# Fitting a Minibinder to a Putative Bacterial Restriction Endonuclease

A leucine on one of the target's helices marks this site, with two tyrosines on strands nearby. The target is a putative restriction endonuclease from bacteria, possibly a single domain of it, and the binder is a helical minibinder of 66 residues. All structures, and all verdicts on whether binding rises, falls or holds steady, come from computation rather than measurement.

Target sequence: METVEETLSEYEIERKKPMPSLIHSIVQANLIFEIKLRYRTIYTVPSELNLALSDWDSVPDVCIYPKMEINVQQDVIAMTEPPLAVIEILSPTQSLQTLVDKAHKYFSLGVQSCWLVLPSLKNIYVFSDQENYEIYRESETLVDKKLNISFPLADVFK

Starting binder: DSELIREARDLVEQIRRLAAQDPSYRLTDDEIEEIDYYVQAIREEGIDTEVLEELIHLFLRIIRRR

That leucine is L96, and the tyrosines are Y125 and Y133. Every target residue discussed is numbered 90 or above; lower numbers, and all mutations, belong to the binder, which meets the target with helices 1 and 3. Each design mutates the running best, initially the starting binder.

## Design 1

Problem: In the binder, E3 on helix 1 grazes target P92 and S120, while L60 on helix 3 rests against Y125 and Y133. What do E3R and L60V do?

Solution: They are predicted to weaken binding and are dropped. The binder cannot be placed with confidence. Valine may be too short to reach the tyrosines, though the charge reversal at position 3 could also matter.

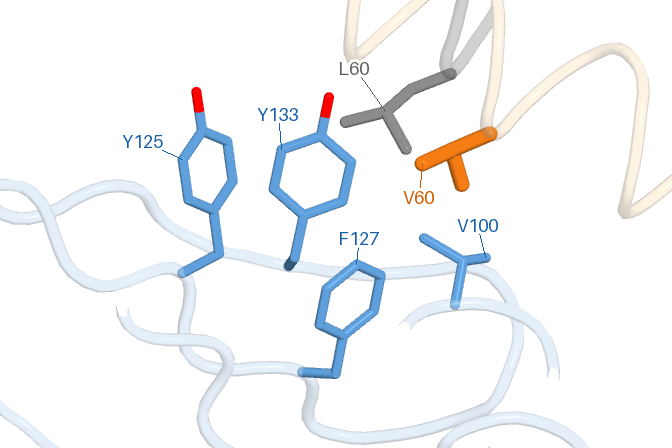
L60V near target V100, Y125, F127 and Y133, with the old side chain gray, the new one orange and target residues blue. Each close-up shows one of several predicted models, with close polar atoms joined by dashes; the discussion ignores those that don't recur across predictions.

## Design 2

Problem: E3 only skims the target, and T49 on helix 3 leans on the target's loop residue L121. How do the more hydrophobic E3L and T49W fare?

Solution: The modelled interface deteriorates, so neither is kept. No reliable pose emerges. Tryptophan might crowd a loop that accommodates threonine, but its effect cannot be separated from that of E3L.

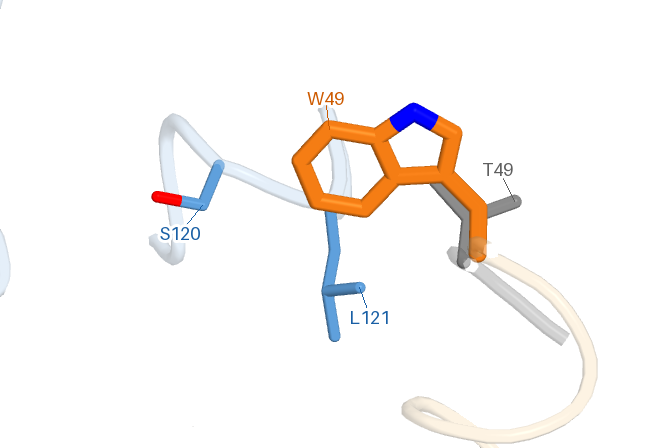
T49W beside target S120 and L121.

## Design 3

Problem: On helix 3, L52 contacts target L121, and F59 lies against L96 and Q97. What follows from L52Y and F59L?

Solution: Predicted binding is about the same, and the running best stands. Both new side chains keep the old partners, while binder Q14 gains contact with S95 and a hydrogen bond to the L96 backbone. Position 59 apparently can cover its patch without an aromatic ring.

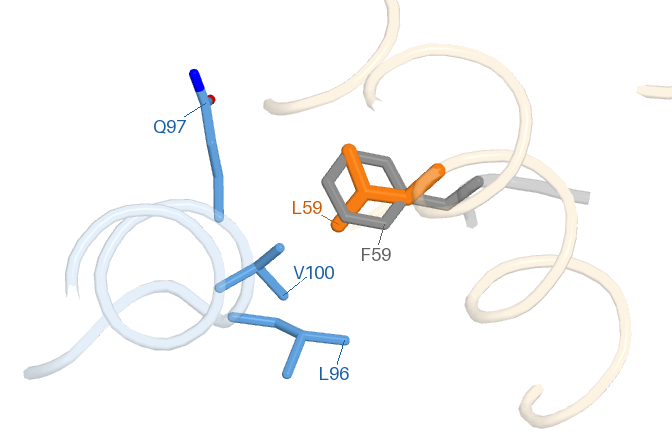
F59L with target L96, Q97 and V100.

## Design 4

Problem: E7 on helix 1 hydrogen-bonds to target S120, and I56 on helix 3 nestles against L96 and Y125. What happens when E7D and I56T shorten both?

Solution: The pair is expected to hurt and is discarded. The pose is uncertain. Aspartate may fall short of S120, or threonine's hydroxyl may sit poorly on a nonpolar surface.

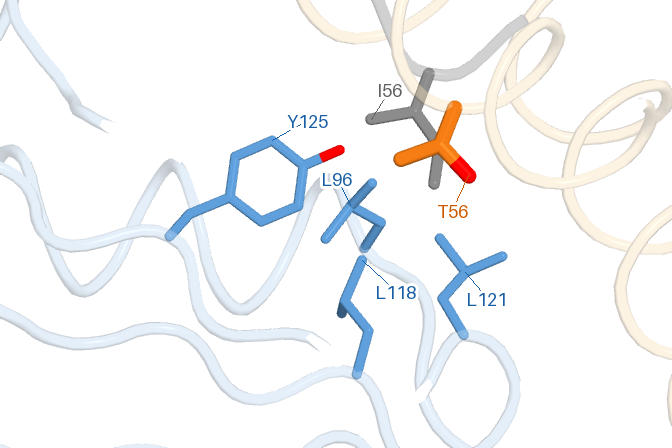
I56T among target L96, L118, L121 and Y125.

## Design 5

Problem: H57 on helix 3 touches target I135, and F59 covers L96 and Q97. How does the interface respond to H57F and F59Y?

Solution: Binding is predicted to diminish, leaving the running best unchanged. Without a dependable pose, the reasons are tentative: phenylalanine lacks histidine's polar nitrogens, and tyrosine may bring a hydroxyl too near L96.

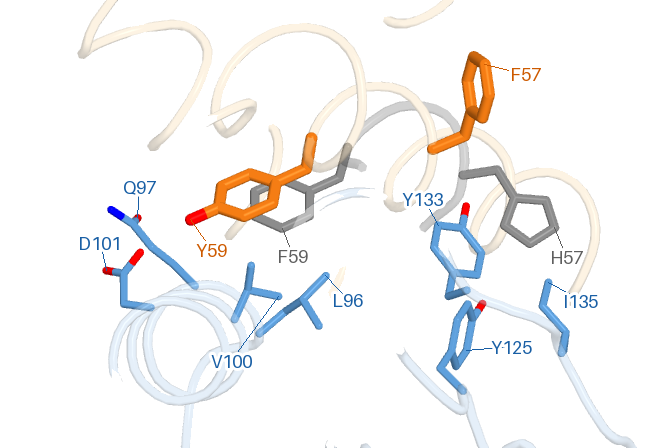
H57F and F59Y with target residues including L96, Q97, Y125 and I135.

## Design 6

Problem: R6 on helix 1 lies against target P92 and hydrogen-bonds to its backbone, while L52 meets L121. What is the effect of R6Y and L52N?

Solution: These mutations are predicted to impair binding and are set aside. The binder finds no convincing position. Tyrosine may fail to reproduce arginine's backbone bond, and polar asparagine is probably a poor partner for L121.

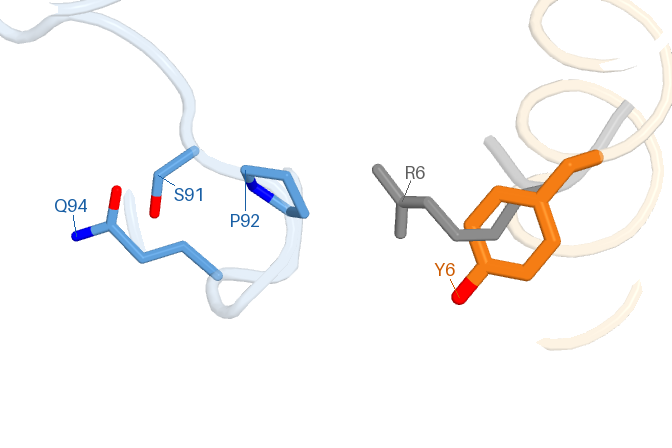
R6Y beside target S91, P92 and Q94.

## Design 7

Problem: E7 bonds to target S120, and R64, near the end of helix 3, brushes E131 and Y133. What comes of removing both charges with E7A and R64I?

Solution: The modelled interface deteriorates, and the starting binder remains the running best. The new contacts are unclear. Alanine's side chain cannot bond to S120, and isoleucine gives up any attraction to acidic E131; either loss could contribute.

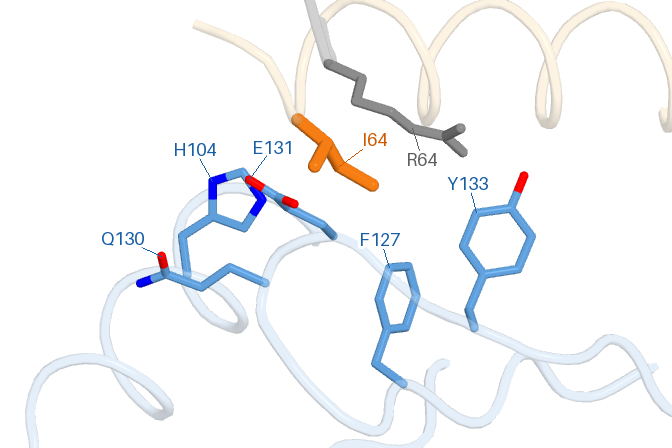
R64I near target H104, E131 and Y133.

## Design 8

Problem: Q14 on helix 1 hydrogen-bonds to the backbone of target Q97, and L60 rests on Y125 and Y133. What do Q14S and L60F bring?

Solution: They are predicted to strengthen binding greatly, and this design becomes the running best. S14 touches and hydrogen-bonds to Q97. F60 keeps both tyrosines and also reaches L96, V100 and F127. Elsewhere, R6 bonds to the Q94 backbone and E7 meets L90. The ring plausibly fills a hydrophobic hollow between the target's helix and strands, although S14 may share the credit.

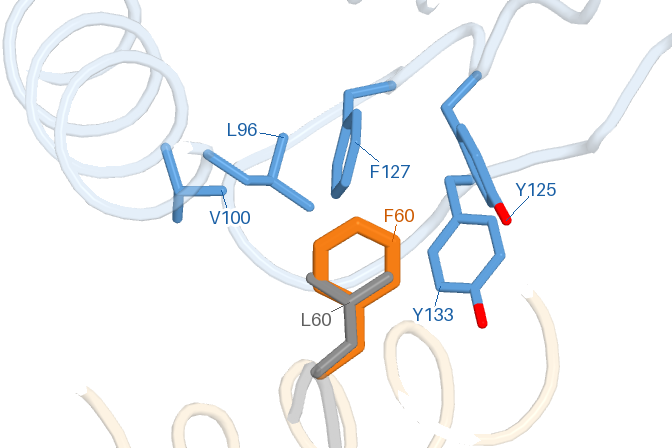
L60F among target L96, V100, Y125, F127 and Y133.

## Design 9

Problem: L52 sits against target L121, and I56 against L96 and Y125. How do L52E and I56T perform?

Solution: Predicted binding weakens sharply, so both are dropped. No trustworthy pose is found. Burying a charge and a hydroxyl against nonpolar residues would strip them of water with little compensation, a likely explanation that also fits I56T in design 4.

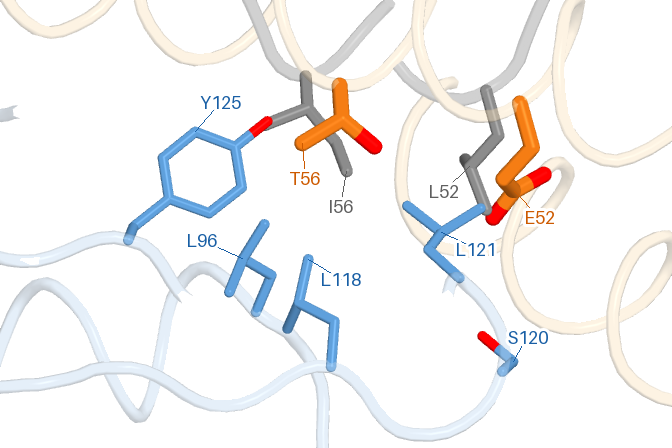
L52E and I56T with target L96, L118, L121 and Y125.

## Design 10

Problem: F59 contacts target L96 and Q97, while R64 now rests on E131 and hydrogen-bonds to its backbone. What results from F59M and R64A?

Solution: This combination is expected to hurt and is not carried forward. M59 keeps the same partners, but A64 only grazes H104, Q130 and E131. On helix 1, L18 gains Q97, while L4 leaves S120 and R6 loses its P92 packing and Q94 bond. These losses may explain the decline, but neither mutation can be singled out.

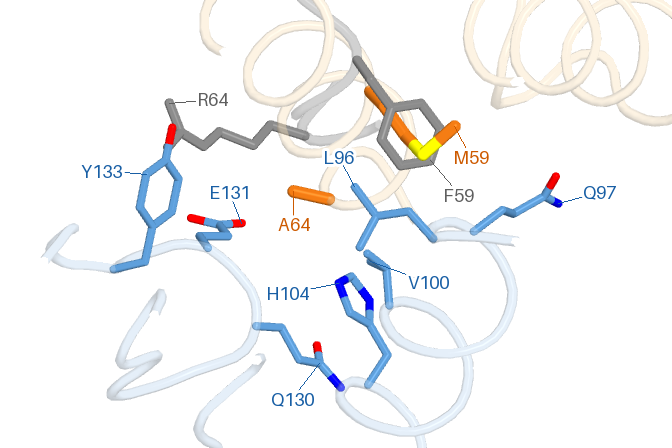
F59M and R64A near target L96, Q97, H104 and E131.

## Design 11

Problem: E7 touches target L90 and bonds to S120; F60 sits among L96, V100, Y125, F127 and Y133. What do E7V and F60R do?

Solution: The modelled interface deteriorates badly, and the running best stays. The binder's placement is unresolved. Arginine probably forces a charge into a hydrophobic hollow, and valine cannot supply the bond to S120.

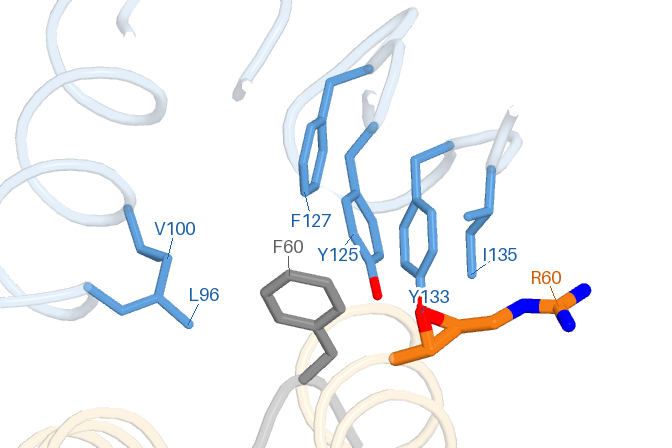
F60R with target L96, V100, Y125, F127 and Y133.

## Design 12

Problem: D10 on helix 1 makes only glancing contact with target Q94 and S95, and F60 occupies the hollow beside the tyrosines. How do D10L and F60W fare?

Solution: They are predicted to impair binding severely and are discarded. There is no reliable pose to inspect. Tryptophan may be too large for a space that suits phenylalanine, though leucine beside polar Q94 and S95 could also be costly.

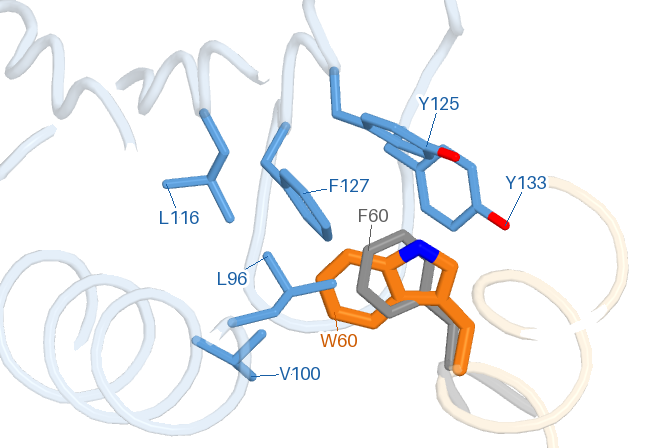
F60W among target L96, L116, Y125, F127 and Y133.

## Design 13

Problem: I63 on helix 3 leans on target V100, and R64 contacts E131 and bonds to its backbone. What is the effect of I63N and R64A?

Solution: Together they are predicted to boost binding, giving a new running best. N63 retains V100 and adds a hydrogen bond to Q97, while A64 touches E131 without the bond. L18 gains Q97, H57 bonds to Y133 and F60 reaches L116, although L4 loses S120 and R6 loosens from P92.

Since R64A also appears in the unfavorable design 10, asparagine is the likelier contributor, perhaps because it suits a border between nonpolar V100 and polar Q97. It is not tested alone, however.

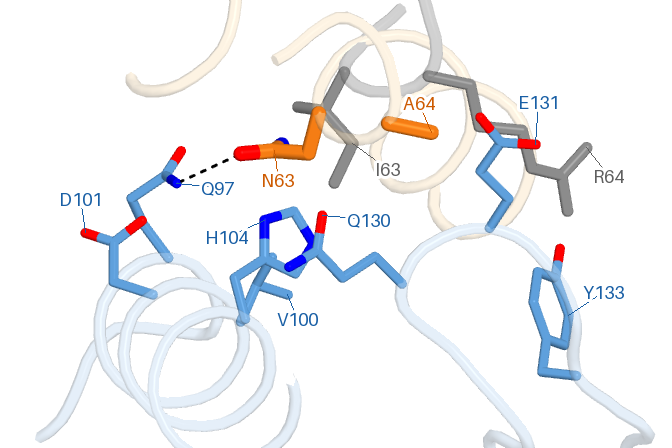
I63N and R64A near target Q97, V100, H104 and E131.

## Design 14

Problem: In the running best, R6 just brushes target P92, and S14 lightly touches Q97. What follows from R6M and S14Y?

Solution: Binding is predicted to diminish greatly, so neither is kept. M6 has no lasting contact, Y14 lies against Q97, and L18 loses Q97. The bulky ring may displace L18, and arginine's charge may matter, but these modest contact changes do not fully explain so large a drop.

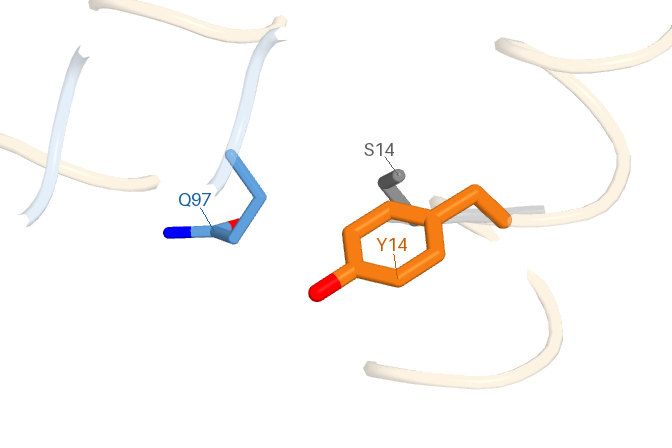
S14Y beside target Q97.

## Design 15

Problem: I56 contacts target L96 and Y125, and F59 contacts L96 and Q97. What happens when I56V and F59L trim both?

Solution: The modelled interface improves, and both mutations join the running best. V56 keeps its partners and adds L118, while L59 holds L96 and Q97. H57 now rests on Y125 and hydrogen-bonds to it in place of Y133. Smaller side chains that remain nonpolar may let helix 3 settle more snugly. Valine resembles threonine in shape, suggesting that any penalty from I56T lies in polarity.

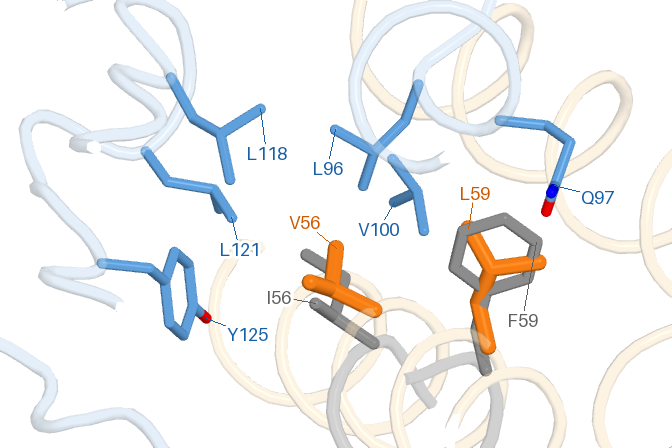
I56V and F59L with target L96, Q97, L118 and Y125.

## Design 16

Problem: Neither E44 on helix 2 nor R61 on helix 3 consistently touches the target. What do E44A and R61K change?

Solution: Predicted binding holds roughly steady, and the running best is retained. The replacements make no regular contact either, presumably because both positions lie outside the interface.

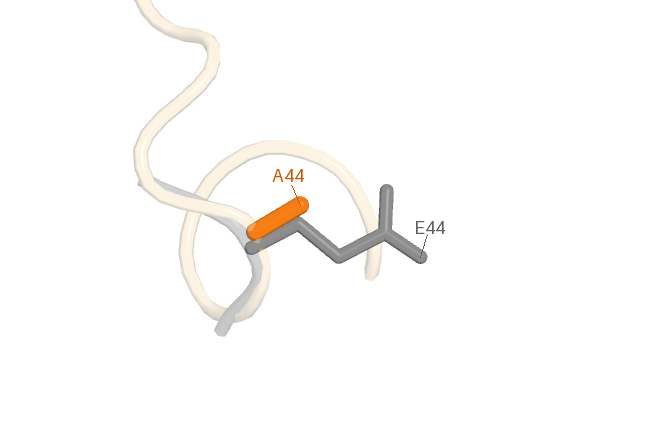
E44A, with no target residue near enough to draw.

## Design 17

Problem: E53 on helix 3 forms a salt bridge with target R137, hydrogen-bonds to N123 and touches I135. L59 rests on L96 and Q97. How do E53A and L59E perform?

Solution: They are expected to hurt considerably and are dropped. No pose is dependable. Alanine can make neither polar link, and glutamate at 59 would put a charge beside L96, so either or both could be responsible.

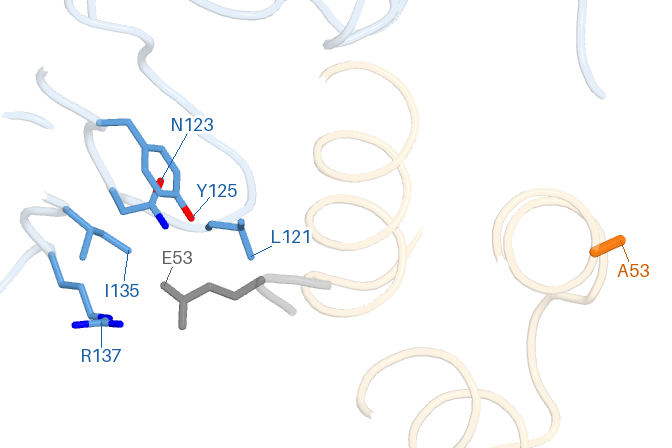
E53A, laid onto the earlier design's pose, near target N123, I135 and R137.

## Design 18

Problem: I35 on helix 2 has no regular target partner, and L52 contacts L121. What comes of I35L and L52Y?

Solution: The pair is predicted to weaken binding, so the running best stands. L35 stays off the interface and Y52 still meets L121, leaving the decline unexplained by contacts. L52Y is part of the neutral design 3, so its effect may depend on its surroundings, or I35L may disturb the binder's own packing.

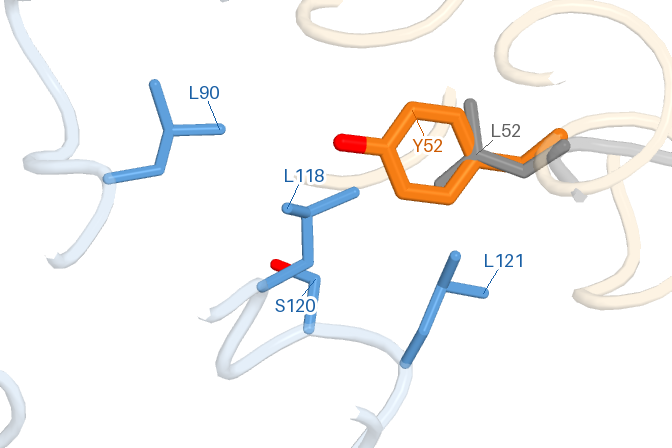
L52Y near target L90, L118, S120 and L121.

## Design 19

Problem: L52 lies against target L121, while H57 rests on Y125 and hydrogen-bonds to it. What do L52Y and H57D do?

Solution: The modelled interface deteriorates, and neither is adopted. Y52 keeps L121, whereas D57 gives up Y125 and bonds to Y133. Losing histidine's ring against Y125 is a plausible cost, though the tyrosine at 52 may contribute.

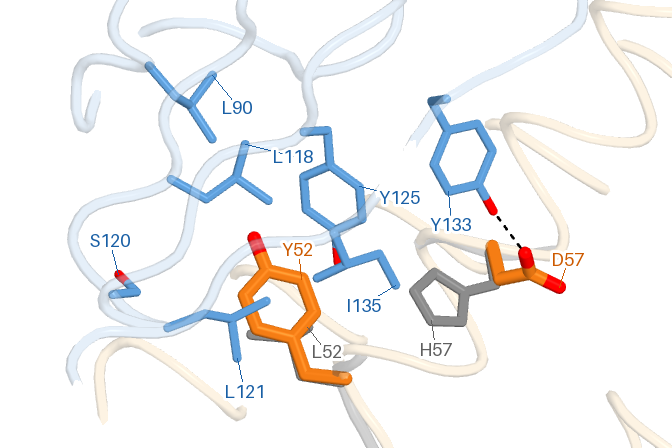
L52Y and H57D with target L121, Y125, Y133 and I135.

## What the target wants from a binder

The overall best is design 15, which carries Q14S, I56V, F59L, L60F, I63N and R64A. Its interface is modelled with confidence, and it is predicted to bind far better than the starting binder.

Final sequence: DSELIREARDLVESIRRLAAQDPSYRLTDDEIEEIDYYVQAIREEGIDTEVLEELVHLLFRINARR

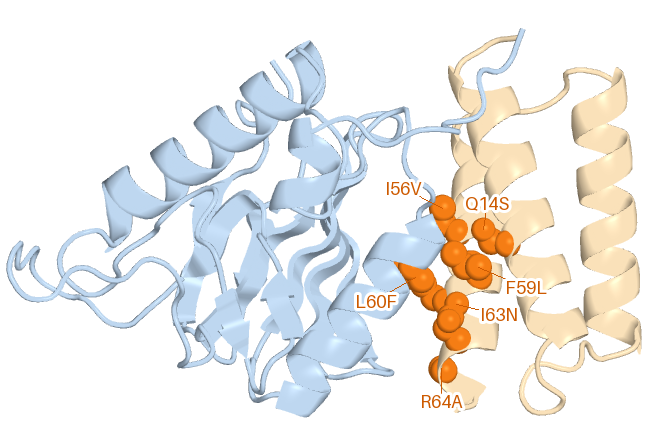
The final complex, with the target pale blue, the binder pale orange and side chains that differ from the start as orange spheres.

The predictions favor a nonpolar face on binder helix 3. Phenylalanine at 60 sits among target L96, V100, L116, Y125, F127 and Y133. Modestly sized valine at 56 and leucine at 59 flank L96, while L52 and T49 meet L121.

Around that core, they favor polar side chains with specific partners: E53 for target R137 and N123, H57 for Y125, and N63 for Q97. On helix 1, R6 bonds to the P92 backbone and E7 to S120, L11 touches L96, and a small serine at 14 shares Q97 with L18.

Because mutations come in pairs, individual penalties remain inferences. With that caution, the predictions argue against charge at 52, 59 or 60, a hydroxyl at 56, bulky rings at 14 or 49, and removing the polar links at 6, 7, 53 or 57. At 60 they favor a close fit, with valine apparently too small and tryptophan too large.